# Side-chain replacements in a minibinder against FliS

The target was the flagellar secretion chaperone FliS from Vibrio breoganii: MLLSQFESGQDAYTKTQVEGVTSVSSPIECSAMVHQKIVDELNVLVEAIKDQDIKLKTVKSQRVIELIAGLDATLDLDAGDLVVTLHKLYEHTIQLVSLASIRMDVALITEAQELMDGLMVGWEGAMNNAQSQKPVGI

The starting minibinder had this sequence: MSLIFQIEKSKNNVPYLRDVLEPFENAYEVLKRQLKESSERKEKRIELIEKLSGAMKEIRELIKKNQ

Here is the predicted structure of the unmutated complex.
């Protein structure tokens, strides 16, 4: 367990010394940050499609696909059916973005956004629960 | 950033299992809504919904066994 994984008391001192863009030190925090970046890039992609900005659309669709593929590449598919399901969700989302780029179709990006927003909210919930396990009165 | 889903190692950690369940519940509800609103890619969405339902059922059973 990671008795030590939950910012064990012995590491609290080190935590206060660390400063970074997010002070990311856990896989859940890192995942939430990457999902947030994907959502931000999808917002830019939507506007690029609406503006008929073909160069920006191409750059941003490629960037989003790279970010999602990066998450997908970190999955240990031998870890169980949930991880395989997450892989298939990422694969589906990449296909939506690819098709949206070809068709200049904002509705397909909206589908991808809704899926990524759902996952992101879930990761934020997991991150918040890890923080709420601090010794705090009710 | 890797290994955000370590279900096999966390089978007995009920709070963790509940936290991990939430993103999949969210995705499940999104896909169900999208299925009602569009028939394009219907077969792919149904496949994903079924995989999510199965995965969520497994997590819920682990939670129940370890309460």
């Amino acid at each position: 367990m990671l008795l030590s994984q939950f910012e064990s008391g012995q590491d609290a001192y080190t935590k206060t010394q660390v400063e970074g863009v997010t002070s990311v030190s856990s896989p859940i925090e890192c995942s939430a940050m990457v999902h947030q970046k994907i959502v931000d890039e999808l917002n830019v992609l939507v506007e690029a499609i609406k503006d008929q900005d073909i160069k920006l659309k191409t750059v941003k669709s490629q960037r989003v696909i790279e970010l999602i593929a990066g998450l997908d590449a970190t999955l240990d598919l031998d870890a169980g059916d949930l991880v395989v399901t997450l892989h298939k969700l990422y694969e589906h989302t990449i296909q939506l973005v690819s098709l949206a780029s070809i068709r200049m179709d904002v509705a397909l990006i909206t589908e991808a956004q809704e899926l990524m927003d759902g996952l992101m909210v879930g990761w934020e919930g997991a991150m918040n629960n890890a923080q709420s396990q601090k010794p705090v009165g009710i | 950033m890797s290994l955000i889903f370590q279900i096999e190692k966390s089978k007995n950690n009920v709070p963790y299992l509940r936290d991990v369940l939430e993103p999949f519940e969210n995705a499940y509800e999104v896909l169900k809504r999208q299925l009602k609103e569009s028939s394009e890619r219907k077969e792919k969405r149904i496949e994903l919904i079924e995989k999510l339902s199965g995965a969520m059922k497994e997590i819920r059973e682990l939670i129940k066994k370890n309460q």

All structures and outcomes described here were computed predictions, and none was tested experimentally.

1. The L31Q, R45L variant was predicted to bind far worse than the starting design, the first incumbent (the best design so far). Binder Leu31 in helix 2 had rested against target Leu115, and Arg45 in helix 3 had formed a salt bridge with target Glu111. The variant could not be placed reliably. Giving up a hydrophobic contact and a charge pair together was a plausible cause.

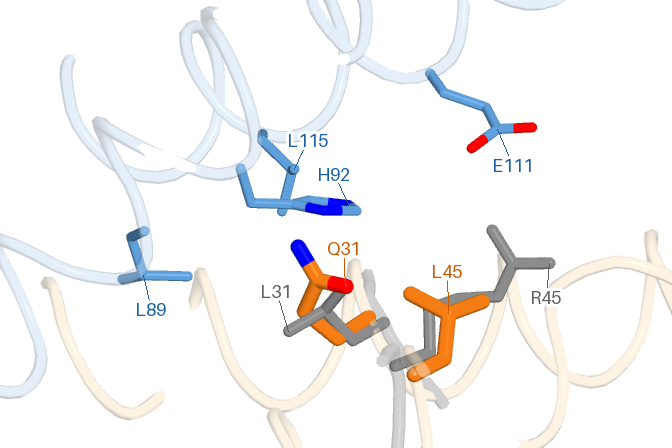
L31Q and R45L laid onto the incumbent's pose, with old side chains gray, new ones orange, and target Leu89, His92, Glu111 and Leu115 blue. Throughout, dashed lines are the polar contacts of just the one model drawn; the text goes by what most predictions agree on, which may be fewer bonds.

2. The predicted outcome of S2K, F5Y and P23T was no real change in binding. Binder Pro23 in helix 2 had touched target Leu119, Gly122 and Trp123, whereas Thr23 kept only Leu119. Binder Tyr5 reached target Ile28, and Lys2 found no lasting partner. The pose shifted, and gains and losses may have balanced. The incumbent stayed.

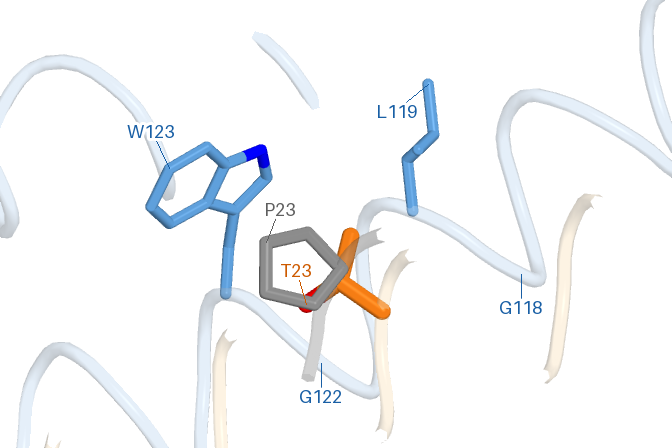
P23T beside target Gly118, Leu119, Gly122 and Trp123.

3. As far as modelled binding went, P23L, A27E and R33Y were severely detrimental, leaving no dependable pose. Tyrosine could not reproduce the salt bridge from binder Arg33 to target Glu114. Glu27 probably brought a charge close to target Leu89, Leu115 and Leu119, while Leu23 may have crowded the proline's former site.

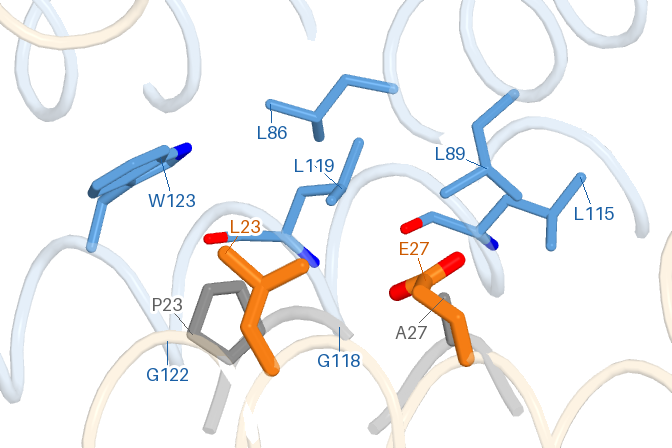
P23L and A27E with target Leu89, Leu115, Leu119 and Trp123.

4. With V20L, R41K and L48M present, the binder's hold was predicted to loosen. Binder Leu20 gained target Trp123, and Met48 kept the leucine's partners. In the binder's loop, Arg41 had touched target Leu96 and paired with Glu111; Lys41 instead lay against His92 and Gln95 in a shifted pose. The lost salt bridge may have contributed.

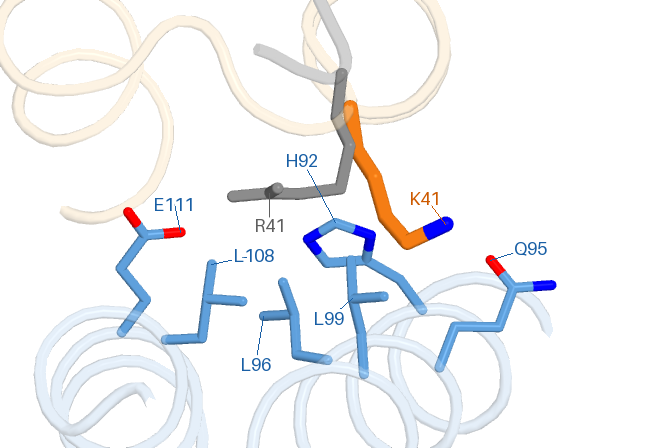
R41K with target His92, Gln95, Leu96 and Glu111.

5. For the L3P, F5T, E22V variant, the computed verdict was an improved binder, and it became the incumbent. Binder Leu3 in helix 1 had only grazed target Pro27, but Pro3 nestled against Pro27, Ile28, Ser31 and Trp123. Binder Thr5 remained peripheral, and Val22 kept the contact with target Gly122 without the glutamate's charge. The compact proline ring plausibly suited its largely nonpolar patch, although its contribution was not isolated.

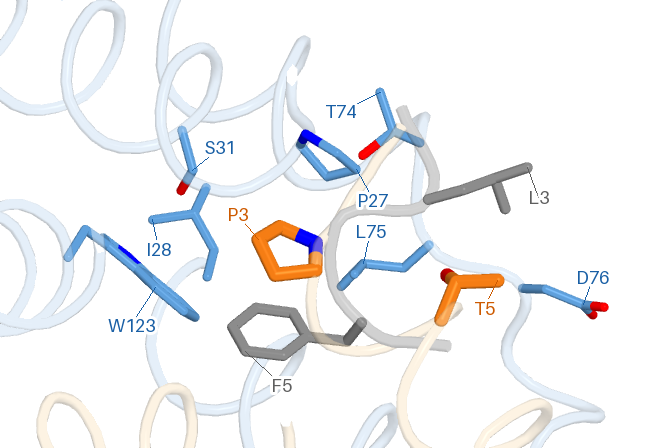
L3P and F5T, with the old binder laid onto the new pose, near target Pro27, Ile28, Ser31, Thr74 and Trp123.

6. The outcome of E8R and L52V was essentially unchanged predicted binding, and neither was kept. Binder Arg8 formed hydrogen bonds to the backbone of target Asp78 and Ala79, where glutamate had made little contact. Val52, smaller than leucine but still hydrophobic, retained target Thr85 and Leu89. The added hydrogen bonds brought no evident net advantage.

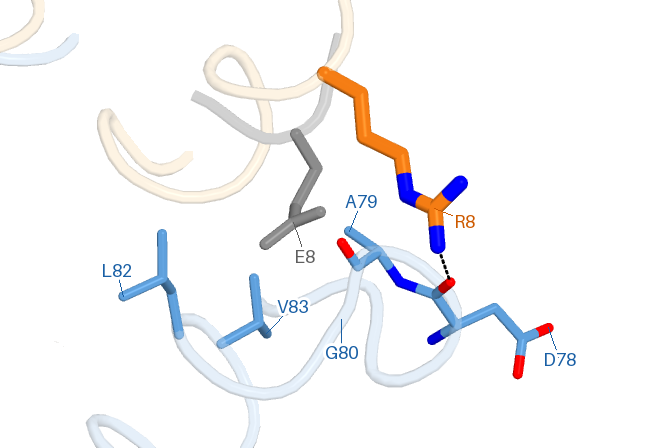
E8R beside target Asp78, Ala79 and Gly80.

7. For predicted binding, E8F and V30K were strongly detrimental, and no trustworthy pose emerged. Binder Glu8 had been marginal, but Val30 in helix 2 had lain against target Glu114 and Leu115. Although lysine might have paired with that glutamate, the site may have needed valine's compact nonpolar surface. Phe8 could also have been responsible.

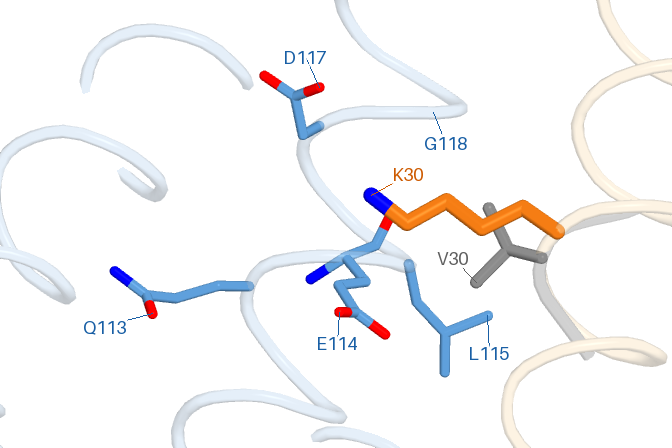
V30K laid onto the incumbent's pose, near target Glu114, Leu115 and Asp117.

8. With I4M, A27G and R45K in place, the binder's grip was expected to stay about the same, so the incumbent remained. Binder Met4 occupied the isoleucine's hydrophobic site among target Leu82, Val83, Leu86 and Trp123. Lys45 preserved the salt bridge to target Glu111 and added His92, while Gly27 scarcely reached the target. Conserving the chemistry at positions 4 and 45 probably explained the tolerance.

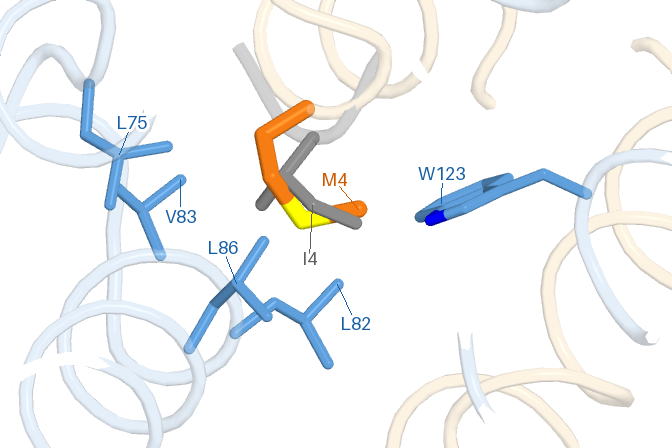
I4M with target Leu82, Val83, Leu86 and Trp123.

9. The I4K, E58D variant was modelled as an impaired binder. Binder Lys4 abandoned the isoleucine's hydrophobic site, only brushing target Val83, and neighbouring Pro3 lost target Pro27, Ile28 and Ser31. The shorter Asp58 lost target Leu82 while remaining near the like-charged Asp81. The cost of burying a charge at position 4 was a likely contributor.

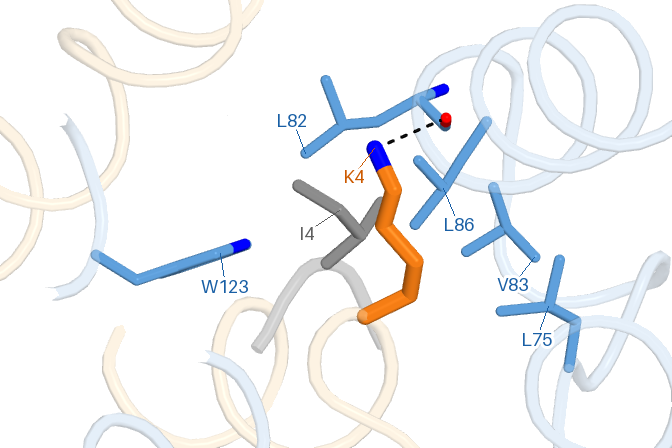
I4K with target Leu82, Val83, Leu86 and Trp123.

10. The computed outcome of Q6N, D19L and L48F was a large loss of binding. Binder Asn6 drew back from target Pro27, while Leu19 kept target Ala126 and added Asn129. In helix 3, both Phe48 and the unchanged Leu52 lost target Leu89, suggesting that the rigid ring disturbed the fit. These modest changes did not fully explain so large a drop.

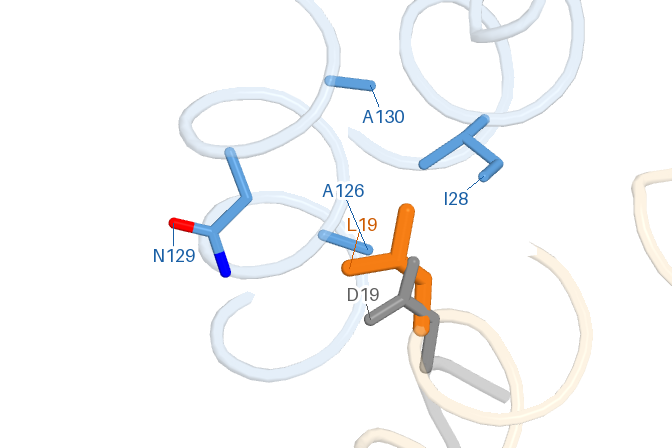
D19L beside target Ala126, Asn129 and Ala130.

11. As far as predicted affinity went, K44N and L52S were detrimental. Binder Asn44 gained a hydrogen bond to target His92, but Ser52 hardly reached target Thr85 and Leu89, which leucine had covered. Since valine had been tolerated there in variant 6, serine was probably too small and polar.

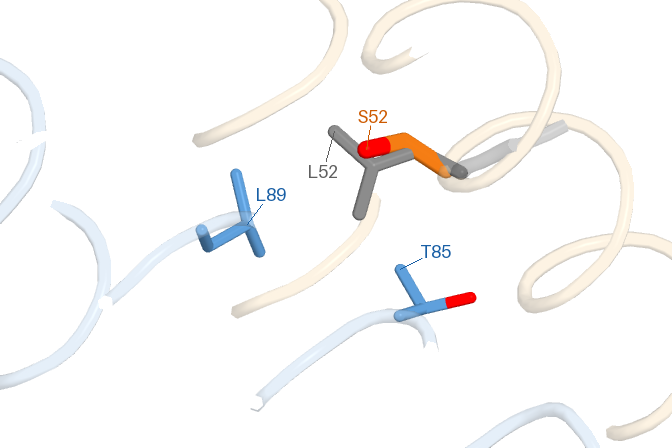
L52S opposite target Thr85 and Leu89.

12. Given N26Q, A27L and K44R, the binder's modelled hold loosened. Binder Gln26 still touched target Gly118 but lacked the asparagine's hydrogen bond to its backbone. Arg44 gained target His92, and Leu27 settled against target Leu89 and Leu115, while binder Leu52 lost Leu89. The added bulk may have displaced useful packing, and glutamine may have been too long for the hydrogen bond.

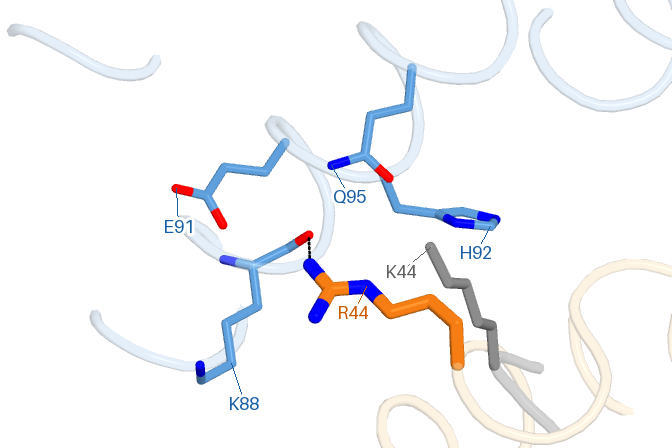
K44R with target Lys88, Glu91, His92 and Gln95.

13. The E40T, R45K variant was predicted to be an improved binder and became the incumbent. In the binder's loop, Glu40 had paired with target Arg103; Thr40 instead leaned on Leu108, a contact suited to its methyl group. Lys45 again kept target Glu111 and added His92. R45K had also appeared in the neutral variant 8, but with different companions, so neither replacement could take sole credit.

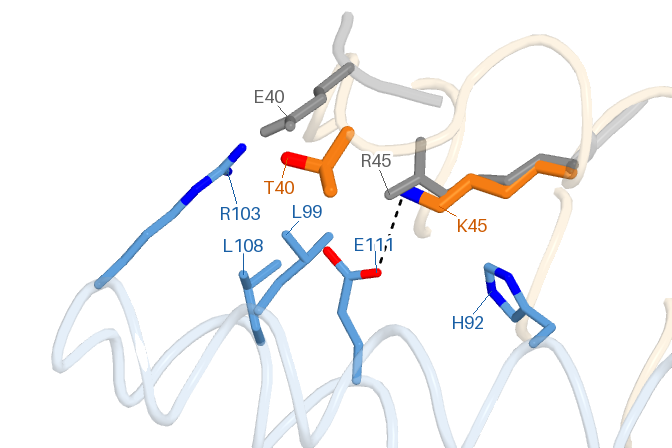
E40T and R45K, with the old binder laid onto the new pose, near target His92, Arg103, Leu108 and Glu111.

14. The outcome of I4V, L17I and E58R was a steep loss of predicted binding, with no credible placement on the target. Binder Ile4 had touched target Leu82 and Val83, Glu58 had touched Leu82, and Leu17 in helix 2 had lacked a stable target partner. These contacts alone did not explain the result.

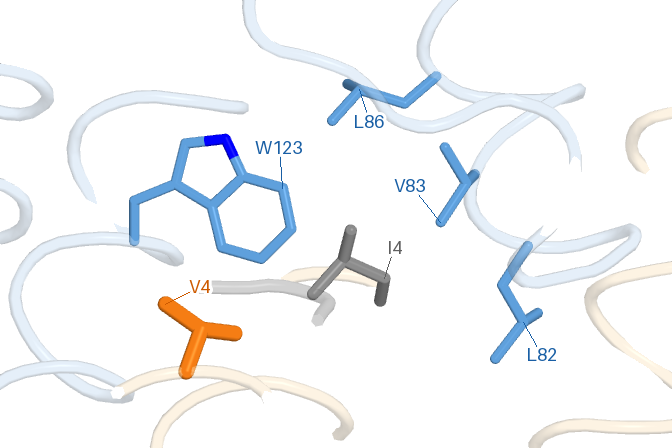
I4V laid onto the incumbent's pose, near target Leu82, Val83, Leu86 and Trp123.

15. For computed binding, P23A and K51D were neutral and were not carried forward. Binder Ala23 kept the proline's contacts with target Leu119, Gly122 and Trp123, suggesting that a small side chain sufficed. Asp51 turned a simple contact with target Lys88 into a salt bridge. Any benefit may have been offset as binder Ile4 lost target Leu82 and Val83.

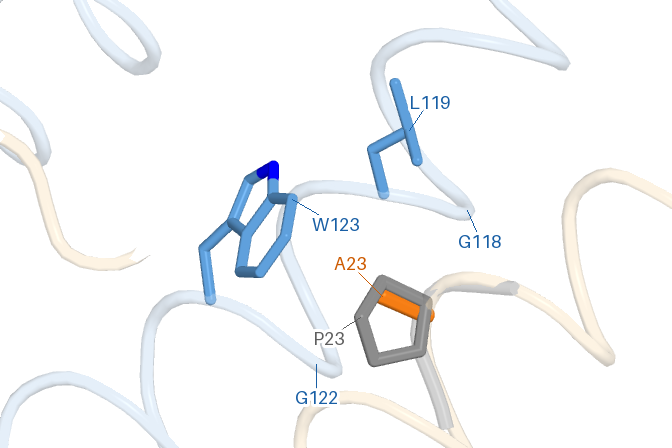
P23A beside target Gly118, Leu119, Gly122 and Trp123.

16. With I7E, R41L and L52F present, the binder's hold was predicted to loosen greatly, and the pose was different. Binder Ile7 had touched target Leu82, and Arg41 had engaged target His92, Gln95 and Leu99; neither successor kept a steady contact. Phe52 met target Trp123 instead of Thr85 and Leu89. New charge and bulk at hydrophobic sites, along with the missing arginine, plausibly disfavored the original arrangement.

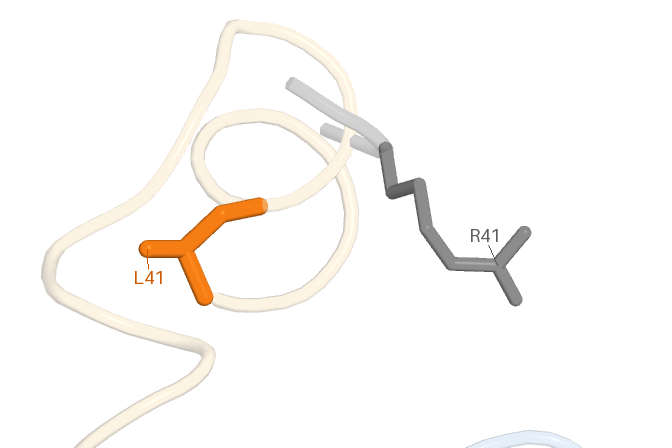
R41L, with the old binder laid onto the new pose and no target residue close enough to draw.

17. For the L31H, R41D variant, the predicted verdict was a badly impaired binder. Binder His31 still touched target Leu115, though with a more polar side chain. The short, acidic Asp41 lost the arginine's hydrogen bond to target His92 and its reach to Gln95 and Leu99. Both positions had been changed in earlier losses, so either could have mattered.

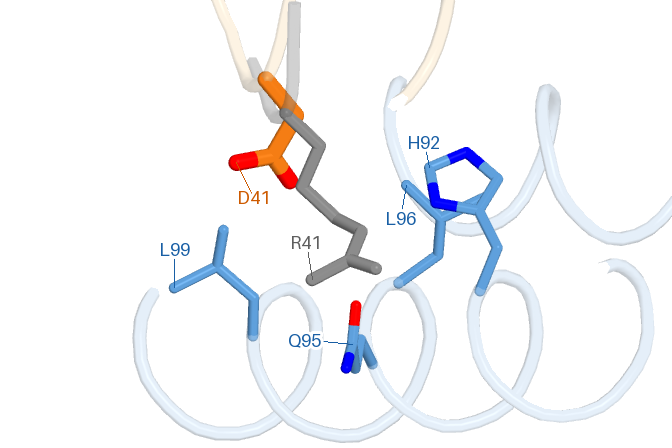
R41D with target His92, Gln95, Leu96 and Leu99.

18. The modelled outcome of I4V and E58R was no appreciable change in binding, and the incumbent stood. Binder Val4 gave up target Leu82 but touched Val83, Leu86 and Trp123, while Arg58 left the interface. Variant 14 had differed only by L17I, which implicated that replacement in its collapse, at least alongside these two. A β-branched isoleucine may have upset the binder's own helix or core.

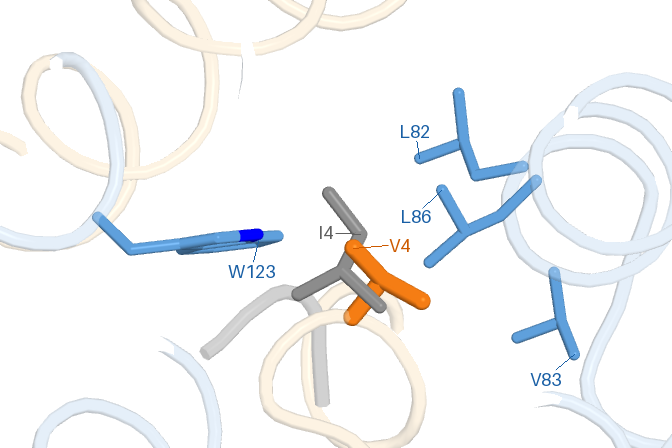
I4V with target Leu82, Val83, Leu86 and Trp123.

The best design overall was variant 13, which carried L3P, F5T, E22V, E40T and R45K. It was predicted to bind far better than the start, with a confidently modelled interface.

Its sequence was: MSPITQIEKSKNNVPYLRDVLVPFENAYEVLKRQLKESSTRKEKKIELIEKLSGAMKEIRELIKKNQ

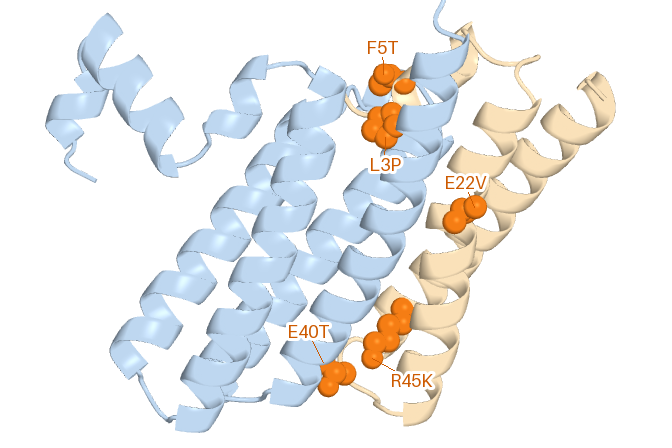
The final complex, with the target pale blue, the binder pale orange and side chains that differ from the start shown as orange spheres.

The predictions favored moderately sized nonpolar side chains along all three binder helices, although grouped replacements left most single-position preferences as inferences. In helix 1, these were Pro3 against target Trp123, Ile7 against target Leu82, and isoleucine, methionine or valine at position 4 near target Val83. In helix 2, they were small residues at 23 and 27, with Val30 and Leu31 over target Leu115. In helix 3, they were Leu48 and either leucine or valine at 52, over target Leu89.

Around this core, the favored design kept binder Asn26 bonded to the backbone of target Gly118, Arg33 paired with target Glu114, Thr40 against target Leu108, Arg41 reaching target His92, and a positive residue at 45 facing target Glu111. The predictions disfavored variants that put charged or polar residues at binder positions 4, 7, 30, 31 or 52, enlarged position 27, placed phenylalanine at 48 or 52, or replaced Arg41. They also argued for keeping binder Leu17, even though it made no steady contact with the target.